# Antibody Fv variants against a Marinilabiliaceae DUF1508 domain-containing protein

Target sequence: MKFVISKKSEGAYQFFLKNAENKPVLWSPRFATKNQCLDGIAHLRRHVQAEPTFDKWQTDSGRYVFHLKSNDGHLLAMSAPFGSKFECVRHISEVKENISSEIEGDVSY

Starting Fv: VH: QVQLQESGPGLVKPSQTLSLTCSFSGFYDPNDIIIIGWIRQPSGKGLEWLAHIDDEGDKRYNPSLKSRLTISKDTSKNQVSLKITSVTAADTAVYFCAHQTYPDGALGYWGQGTLVTVSS VL: DIQMTQSTSSLSASVGDRVTITCRASQSVRSMLNWYQQKPGKAVKLLIYYANTLESGVPSRFSGSGSGTDYTLTISSLQQEDFATYFCQQSFSTPYTFGQGTKLEIK

Here is the predicted structure of the unmutated complex.
């Protein structure tokens, strides 16, 4: 897994956590600056490494999703939708195991 | 600067197929995830979500219109198309395309909309 | 389908007023509630997503609150450019349904 940062426009940055197949597992909120987006990754890492709460459910369309919220209720990340409960739970485990993944293109600064 | 622009026929006769195209640009980052949805607004009424298609070609439709809707994309042209079969006057609306910024539906960028009138 | 109700279809206010617009879902949408602004001749604009998160580039006088089934959009000091129609939308499950809209007009 790798974190990737996307710039949609001036003042609109978003990070993703992508699996080895380059498919998104996590989607972040939008940030005004790249530094705020990097701070969002750092915050997500600290949350998952402490006592993370994965809020998961089945949508009315039958897909399975989870969200990560800070302790004060702010959105940290949303999952992609998954076709089964097993896939959803497996991806929660993969997120926990891979939360320290490198940010693509940010290797030596 | 993400931009979306709808194009459509303006006028369609009842029972015909309405075809709409969304042309999008400004997704220059190779990390961009592109999910395009269609929304319509009949005159003096609210917004109705119709469908979306993601980068992998996965599609979702509004169940109330599902049998009449087809969404597709042409990645080489940066275009997403929507077809609505067997149109009636109830399909007269302004049609918008929009970029879904999150997997569960918030629409961060919208086109200006295109009016389609269904009239005999 | 999840039904979204904006109980007020039209609201009159003056520049400088504090305005609140309410939205109710037919079932919990787990804070997956978005607010949009629509003006004639302009593209629809996302203001708030995830109930309380301000979209990038949106003025800080806009705020959102609520959870479960009950949500509000607040404009703390109304500006001339804020006269528009405001829609809520749930993004919890497809179809991503909208409220009927609340038109905010100059008093």
């Amino acid at each position: 897994m790798k974190f990737v940062i996307s710039k949609k426009s001036e003042g609109a940055y978003q990070f993703f956590l992508k699996n080895a197949e380059n498919k998104p597992v996590l989607w972040s909120p939008r940030f005004a600056t790249k530094n705020q987006c990097l701070d969002g990754i750092a915050h997500l890492r600290r949350h998952v490494q402490a006592e993370p709460t994965f809020d998961k459910w089945q949508t009315d369309s039958g897909r399975y999703v989870f969200h990560l919220k800070s302790n004060d209720g702010h959105l940290l990340a949303m999952s992609a939708p998954f076709g089964s409960k097993f896939e959803c739970v497996r991806h929660i485990s993969e997120v926990k195991e891979n939360i320290s993944s490198e940010i693509e293109g940010d290797v030596s600064y | 600067q993400v931009q979306l622009q709808e194009s459509g026929p303006g006028l369609v006769k009842p029972s015909q197929t309405l075809s709409l195209t969304c042309s999008f640009s400004g997704f220059y980052d190779p990390n961009d995830i592109i999910i395009i949805g269609w929304i319509r607004q009949p005159s003096g009424k609210g917004l109705e979500w119709l469908a979306h298609i993601d980068d992998e070609g996965d599609k979702r439709y509004n169940p109330s219109l599902k049998s009449r809707l087809t969404i597709s994309k042409d990645t080489s042209k940066n275009q997403v198309s929507l077809k609505i079969t067997s149109v009636t006057a109830a399909d007269t609306a302004v049609y918008f395309c929009a970029h879904q910024t999150y997997p569960d539906g918030a629409l961060g960028y919208w086109g200006q909309g295109t009016l389609v009138t269904v009239s005999s | 389908d999840i039904q979204m109700t904006q109980s007020t279809s039209s609201l009159s206010a003056s520049v400088g007023d504090r305005v609140t617009i309410t939205c109710r879902a037919s079932q919990s949408v787990r804070s997956m509630l978005n607010w949009y602004q629509q003006k004639p001749g302009k593209a629809v604009k996302l203001l708030i997503y995830y109930a309380n998160t301000l979209e990038s580039g949106v003025p800080s006088r806009f705020s959102g609150s609520g959870s479960g089934t009950d949500y509000t959009l607040t404009i703390s000091s109304l500006q001339q450019e804020d006269f528009a129609t405001y829609f809520c939308q749930q993004s919890f499950s497809t179809p991503y349904t909208f409220g009927q809209g609340t038109k905010l007009e100059i008093k």

The site on this DUF1508 protein spans strands and their adjoining loops. In the starting design, heavy CDR-H1 lies along target Ser6, Lys8, Phe16 and Trp27, while CDR-H3 reaches target Gln14, Arg30 and Met78. The light chain also meets target Arg30 and extends to target Asp55, Trp57, Asp60 and His67. Residues are numbered sequentially along each chain, not by an antibody scheme.

All structures and outcomes here are computed by a model, and no binding was measured. Each step makes one change to the current lead, which at first is the starting Fv.

## CDR-H1 and CDR-L3

Step 1 puts threonine in place of heavy Asp32, and predicted affinity is lower. The aspartate, in CDR-H1, forms a hydrogen bond with target Ser6 and a salt bridge with target Lys8. With threonine the model cannot place the antibody reliably, so the lost charge pairing is only a plausible cause.

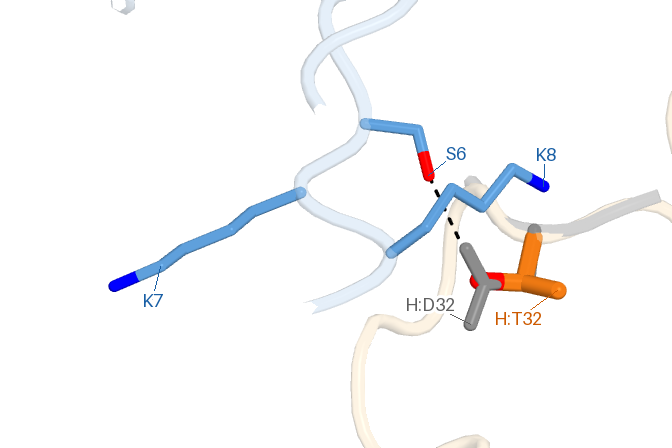
Threonine (orange) in place of heavy Asp32 (gray), with target Ser6, Lys7 and Lys8 in blue. Throughout, dashed lines are the polar contacts of just the one model drawn; the text goes by what most predictions agree on, which may be fewer bonds.

With serine in place of heavy Tyr28, step 2 gives a better predicted binder, which becomes the current lead. Neither residue holds a lasting contact with the target, so the effect is probably indirect. Nearby in CDR-H1, heavy Asp29 takes over the hydrogen bond to target Ser6 from heavy Asp32 and gains a salt bridge to target Lys8. Heavy Asn31 moves from target Val4 to Phe16.

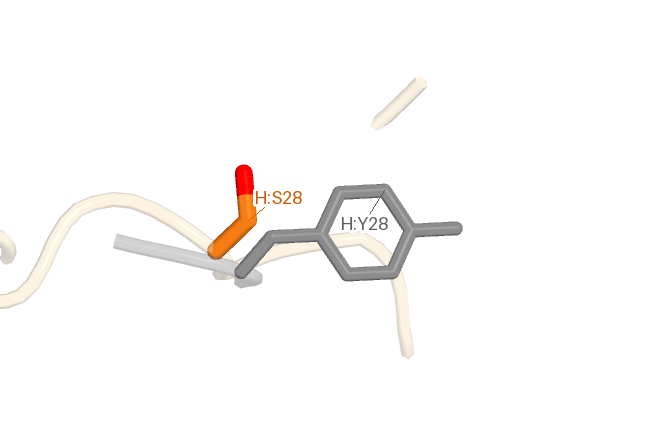
Serine in place of heavy Tyr28, with the old binder laid onto the new pose.

Step 3, arginine in place of light Thr94, is computed to be strongly unfavorable. This CDR-L3 threonine hydrogen-bonds to target Asp60 through both backbone and side chain. Arginine might seem to suit an acidic neighbor, but the variant has no dependable modelled pose. The position may need a short polar group more than a positive charge.

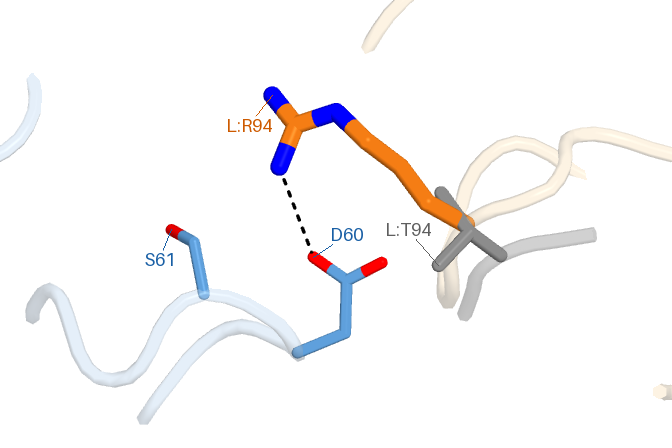
Arginine in place of light Thr94, beside target Asp60 and Ser61.

## CDR-H3 and neighboring loops

Step 4 has serine in place of heavy Tyr102 and is more likely to bind, by the model, so the change is kept. The CDR-H3 tyrosine lies against target Arg30 and Met78, whereas serine retains only Met78. The pose shifts: heavy Asn31 gains a backbone hydrogen bond to target Lys18, while heavy Asp29 loses its salt bridge to target Lys8. Removing the ring may let the antibody settle more comfortably.

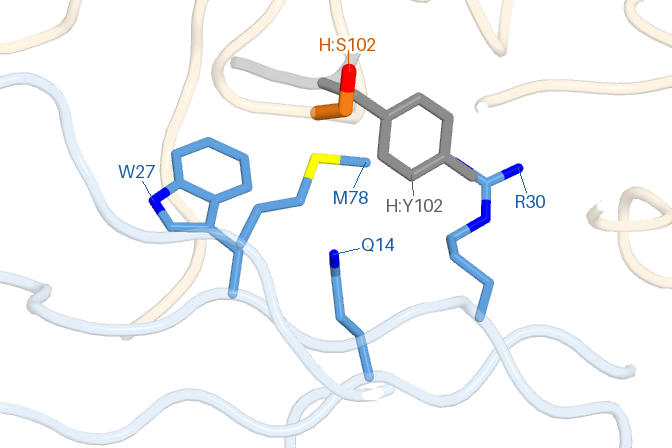
Serine in place of heavy Tyr102, with target Gln14, Trp27, Arg30 and Met78.

Isoleucine in place of light Thr53, in step 5, leaves predicted affinity about the same, and the lead keeps threonine. This CDR-L2 residue only grazes target Pro29 and Leu75. Isoleucine rests against both, but the added nonpolar contact brings no evident benefit.

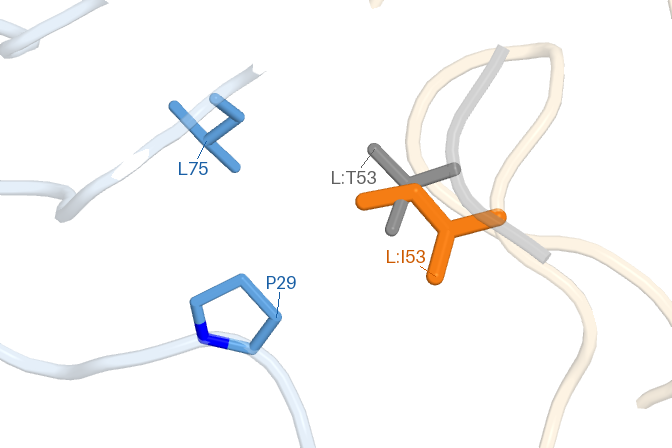
Isoleucine in place of light Thr53, near target Pro29 and Leu75.

In step 6, isoleucine in place of heavy Gln100 makes a poorer predicted binder. The glutamine merely brushes target Trp27, and isoleucine has no consistent target contact. CDR-H1 loses contacts with target Ser6, Phe16 and Lys18, suggesting that this CDR-H3 position supports the neighboring loop.

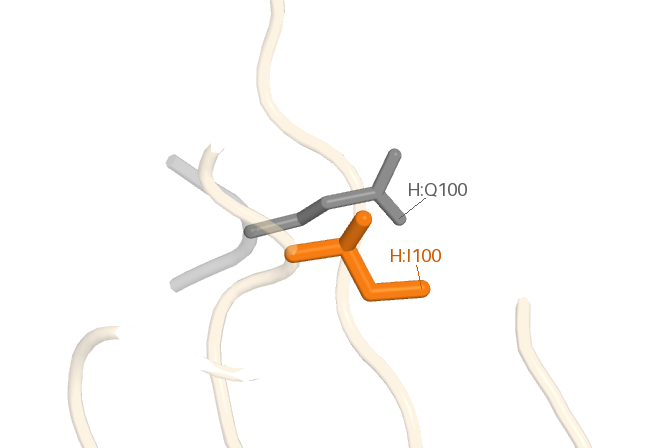
Isoleucine in place of heavy Gln100.

Step 7 puts serine in place of heavy Thr101, a change computed to be unfavorable. Threonine bonds through its backbone to target Gln14, and both leans on and hydrogen-bonds to target Arg30. Serine only skims target Trp27 and Arg30. Since the hydroxyl remains, threonine's methyl group probably helps seat this part of CDR-H3.

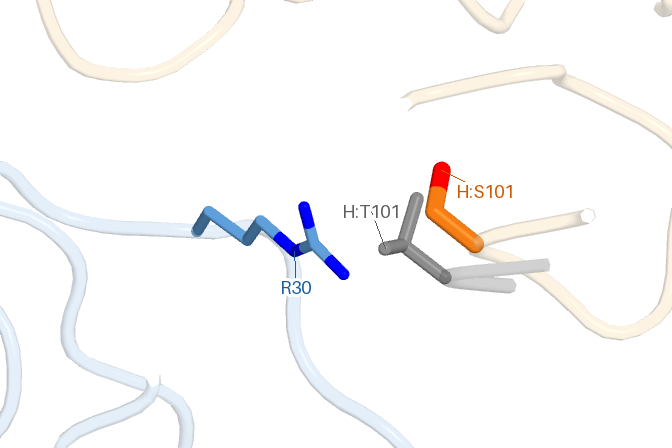
Serine in place of heavy Thr101, beside target Arg30.

With aspartate in place of heavy Asn31 in step 8, predicted affinity is lower. The CDR-H1 asparagine touches target Val4 and hydrogen-bonds to target Lys18 through backbone and side chain. Aspartate trades these for a salt bridge to the same lysine, which apparently does not repay them. Heavy Thr101 also loses its hydrogen bond to target Arg30.

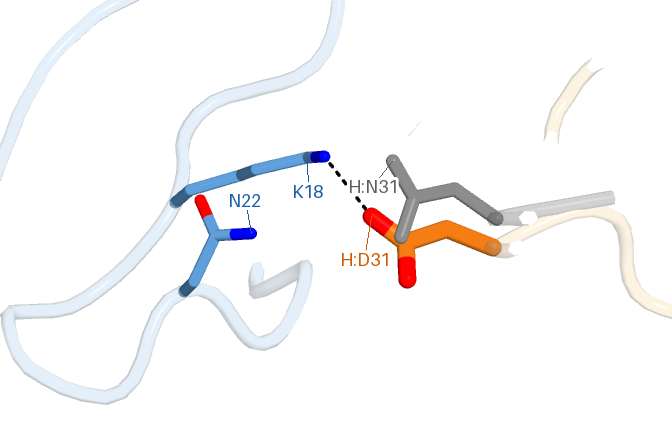
Aspartate in place of heavy Asn31, near target Lys18 and Asn22, with the old binder laid onto the new pose.

## Around target Pro29, Arg30 and Leu75

Step 9, glutamate in place of light Tyr49, is far less likely to bind, by the model. This framework tyrosine covers target Pro29 and Met78 and hydrogen-bonds to the backbone of target Arg30. Glutamate loses the bond and hardly reaches the nonpolar pair, a surface that probably suits a ring better than a charge.

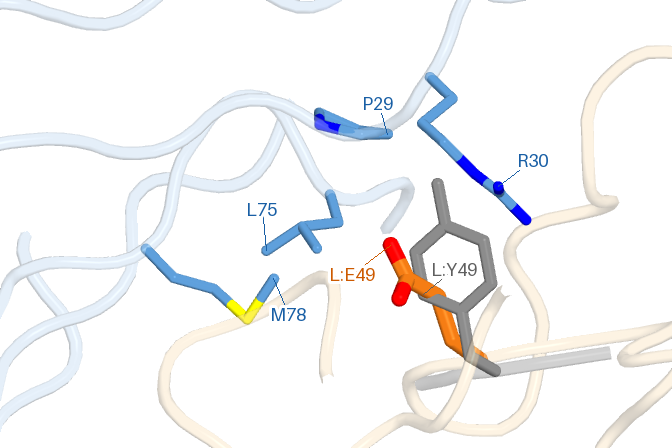
Glutamate in place of light Tyr49, with target Pro29, Arg30, Leu75 and Met78.

Aspartate in place of light Ser56 gives a much poorer predicted binder in step 10. The CDR-L2 serine hydrogen-bonds to the backbone of target Gly11 and touches target Arg30. Aspartate makes only glancing contact with target Gly11, Ala12 and Ala32, perhaps because a carboxylate cannot donate a hydrogen bond as a hydroxyl can.

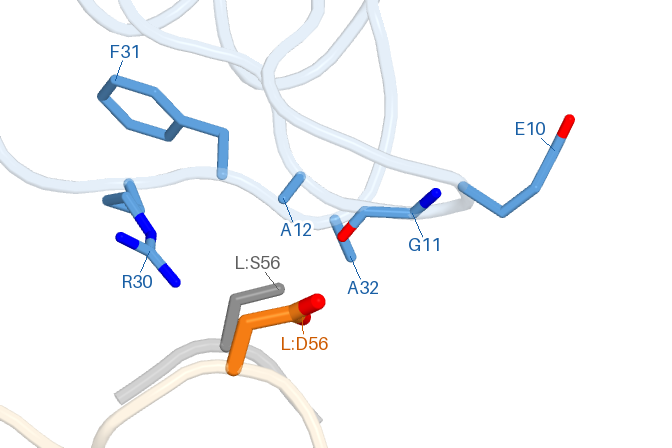
Aspartate in place of light Ser56, with target Gly11, Ala12, Arg30 and Ala32.

Step 11 puts leucine in place of heavy Tyr109, and predicted affinity is far lower. The tyrosine, at the end of CDR-H3, sits against target Ser9 and hydrogen-bonds to it. Leucine keeps no stable contact, presumably for lack of reach and a hydroxyl. CDR-H1 also loses contacts with target Ser6, Phe16 and Lys18.

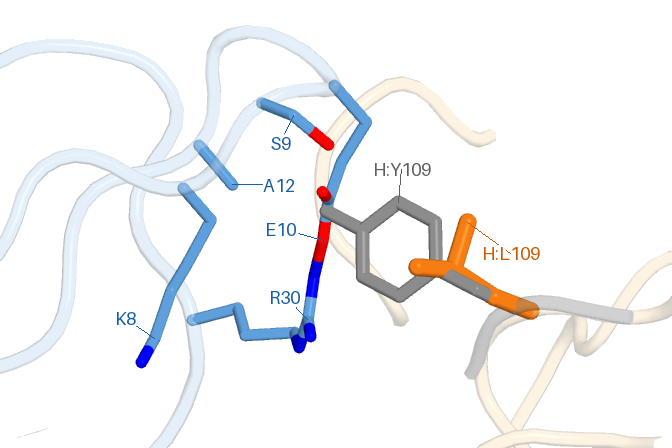
Leucine in place of heavy Tyr109, with target Lys8, Ser9, Glu10 and Arg30.

In step 12, glutamine in place of light Tyr49 is computed to be unfavorable. Like glutamate, it scarcely meets target Pro29 and Met78 and gives up the bond to the target Arg30 backbone. Together, the two variants suggest that losing the tyrosine is costly in itself and that a negative charge adds to the cost.

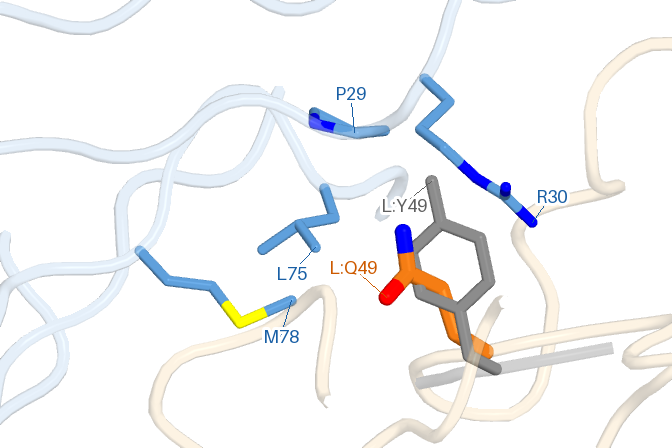
Glutamine in place of light Tyr49, with target Pro29, Arg30, Leu75 and Met78.

With valine in place of light Tyr50, step 13 is about as likely to bind as the current lead, by the model, and is not carried forward. The CDR-L2 tyrosine hydrogen-bonds to target His67 and spreads over target His67, Lys69, Leu75 and Met78. Valine keeps only Leu75. Gains elsewhere, including a salt bridge from heavy Arg60 to target Asp60, may offset the loss.

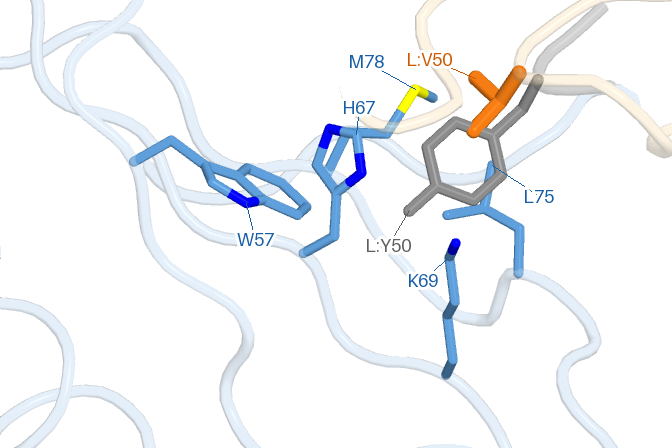
Valine in place of light Tyr50, with target Trp57, His67, Lys69, Leu75 and Met78.

## CDR-H1, CDR-H3 and CDR-L1

Step 14 puts asparagine in place of heavy Ile34, giving a far better predicted binder that becomes the current lead. Neither side chain engages the target steadily, but the pose shifts. Heavy Asp29 regains its salt bridge to target Lys8 and, with heavy Pro30, settles against target Tyr109. Heavy Asn31 leaves target Val4 and loses its backbone bond to target Lys18. The change may reshape CDR-H1, though the contacts alone do not explain so large an effect.

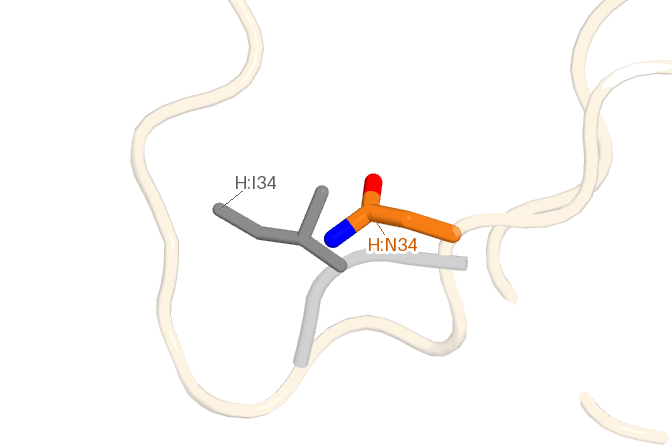
Asparagine in place of heavy Ile34.

Step 15 tries aspartate in place of heavy Asn31 on this lead, and predicted affinity is lower. Both residues lie against target Phe16 and Pro24, but hydrogen bonds to target Lys18 and Trp27 give way to a salt bridge with Lys18. CDR-H3 also loses polar contacts with target Gln14 and Arg30. In both poses tested, the neutral amide seems the better fit.

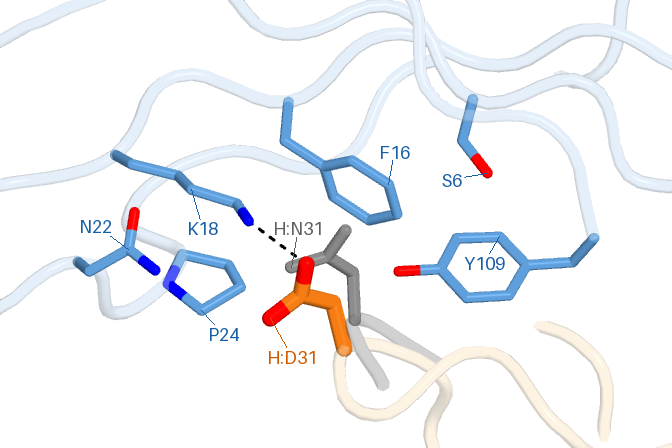
Aspartate in place of heavy Asn31, with target Phe16, Lys18, Pro24 and Tyr109.

Threonine in place of heavy Asp104, in step 16, is computed to be highly unfavorable. This CDR-H3 position keeps its contact with target Met78 but loses its salt bridge to target Arg30. Light Tyr49 and Glu55 also stop resting against that arginine. New hydrogen bonds to it from heavy Thr101 and Tyr109 appear to be a poor substitute for the charge.

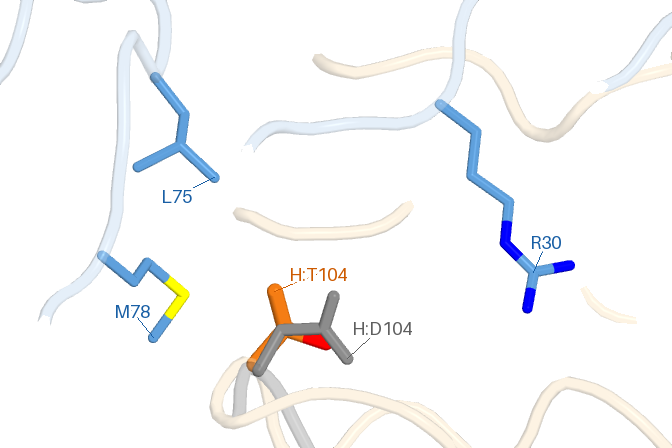
Threonine in place of heavy Asp104, with target Arg30, Leu75 and Met78.

Step 17, tyrosine in place of light Arg30, is much less likely to bind, by the model. The CDR-L1 arginine forms a salt bridge with target Asp55 and lies against target Trp57. Tyrosine holds neither contact, which suggests that a long, positive side chain suits this pairing of an acid and an aromatic ring.

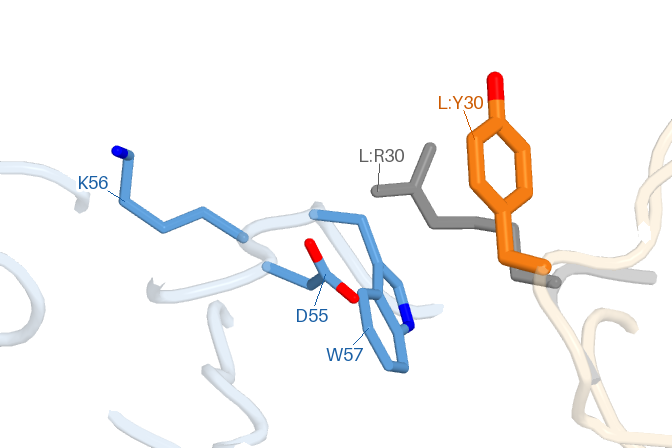
Tyrosine in place of light Arg30, with target Asp55, Lys56 and Trp57.

## The whole interface

The best design overall is the lead from step 14, with serine in place of heavy Tyr28, asparagine in place of heavy Ile34 and serine in place of heavy Tyr102. It is a far better predicted binder than the start, and its interface is modelled with confidence.

Final Fv: VH: QVQLQESGPGLVKPSQTLSLTCSFSGFSDPNDINIIGWIRQPSGKGLEWLAHIDDEGDKRYNPSLKSRLTISKDTSKNQVSLKITSVTAADTAVYFCAHQTSPDGALGYWGQGTLVTVSS VL: DIQMTQSTSSLSASVGDRVTITCRASQSVRSMLNWYQQKPGKAVKLLIYYANTLESGVPSRFSGSGSGTDYTLTISSLQQEDFATYFCQQSFSTPYTFGQGTKLEIK

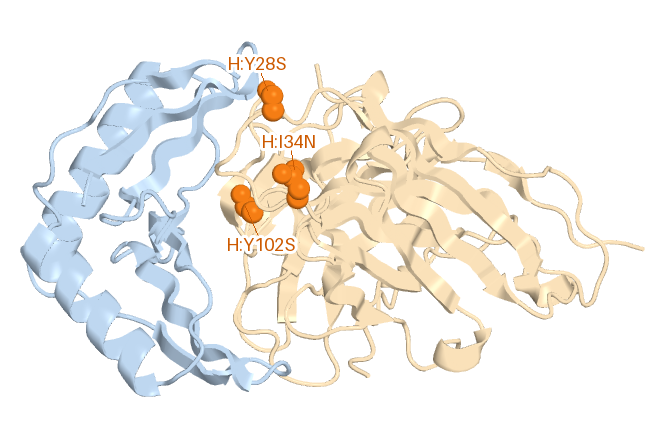
The final complex, with the target pale blue, the binder pale orange and the side chains that differ from the start as orange spheres.

The predictions favor a binder that surrounds target Arg30. An acid at heavy 104 pairs with its charge, joined by light Glu55, and tyrosine at light 49 holds its backbone while covering target Pro29. A small serine at heavy 102 hydrogen-bonds to target Gln14 and Arg30 in the final pose. Farther along the site, the model prefers arginine at light 30 for target Asp55 and Trp57, and threonine at light 94 for target Asp60.

In CDR-H1, the favored arrangement has aspartates at heavy 29 and 32 facing target Lys8, and a neutral asparagine at heavy 31 beside target Lys18. Serine at heavy 28 and asparagine at heavy 34 are preferred, probably for the loop shape they allow. Heavy Gln100, Thr101 and Tyr109 and light Ser56 each outperform the one alternative tried on an earlier lead, while light 50 and 53 show some tolerance.

By these predictions, the things to avoid are removing the charges that face target Lys8, Arg30 and Asp55, giving up the tyrosines at light 49 and heavy 109, and putting charged residues in place of the neutral hydrogen-bonding ones at heavy 31, light 56 and light 94, even where an opposite charge lies nearby.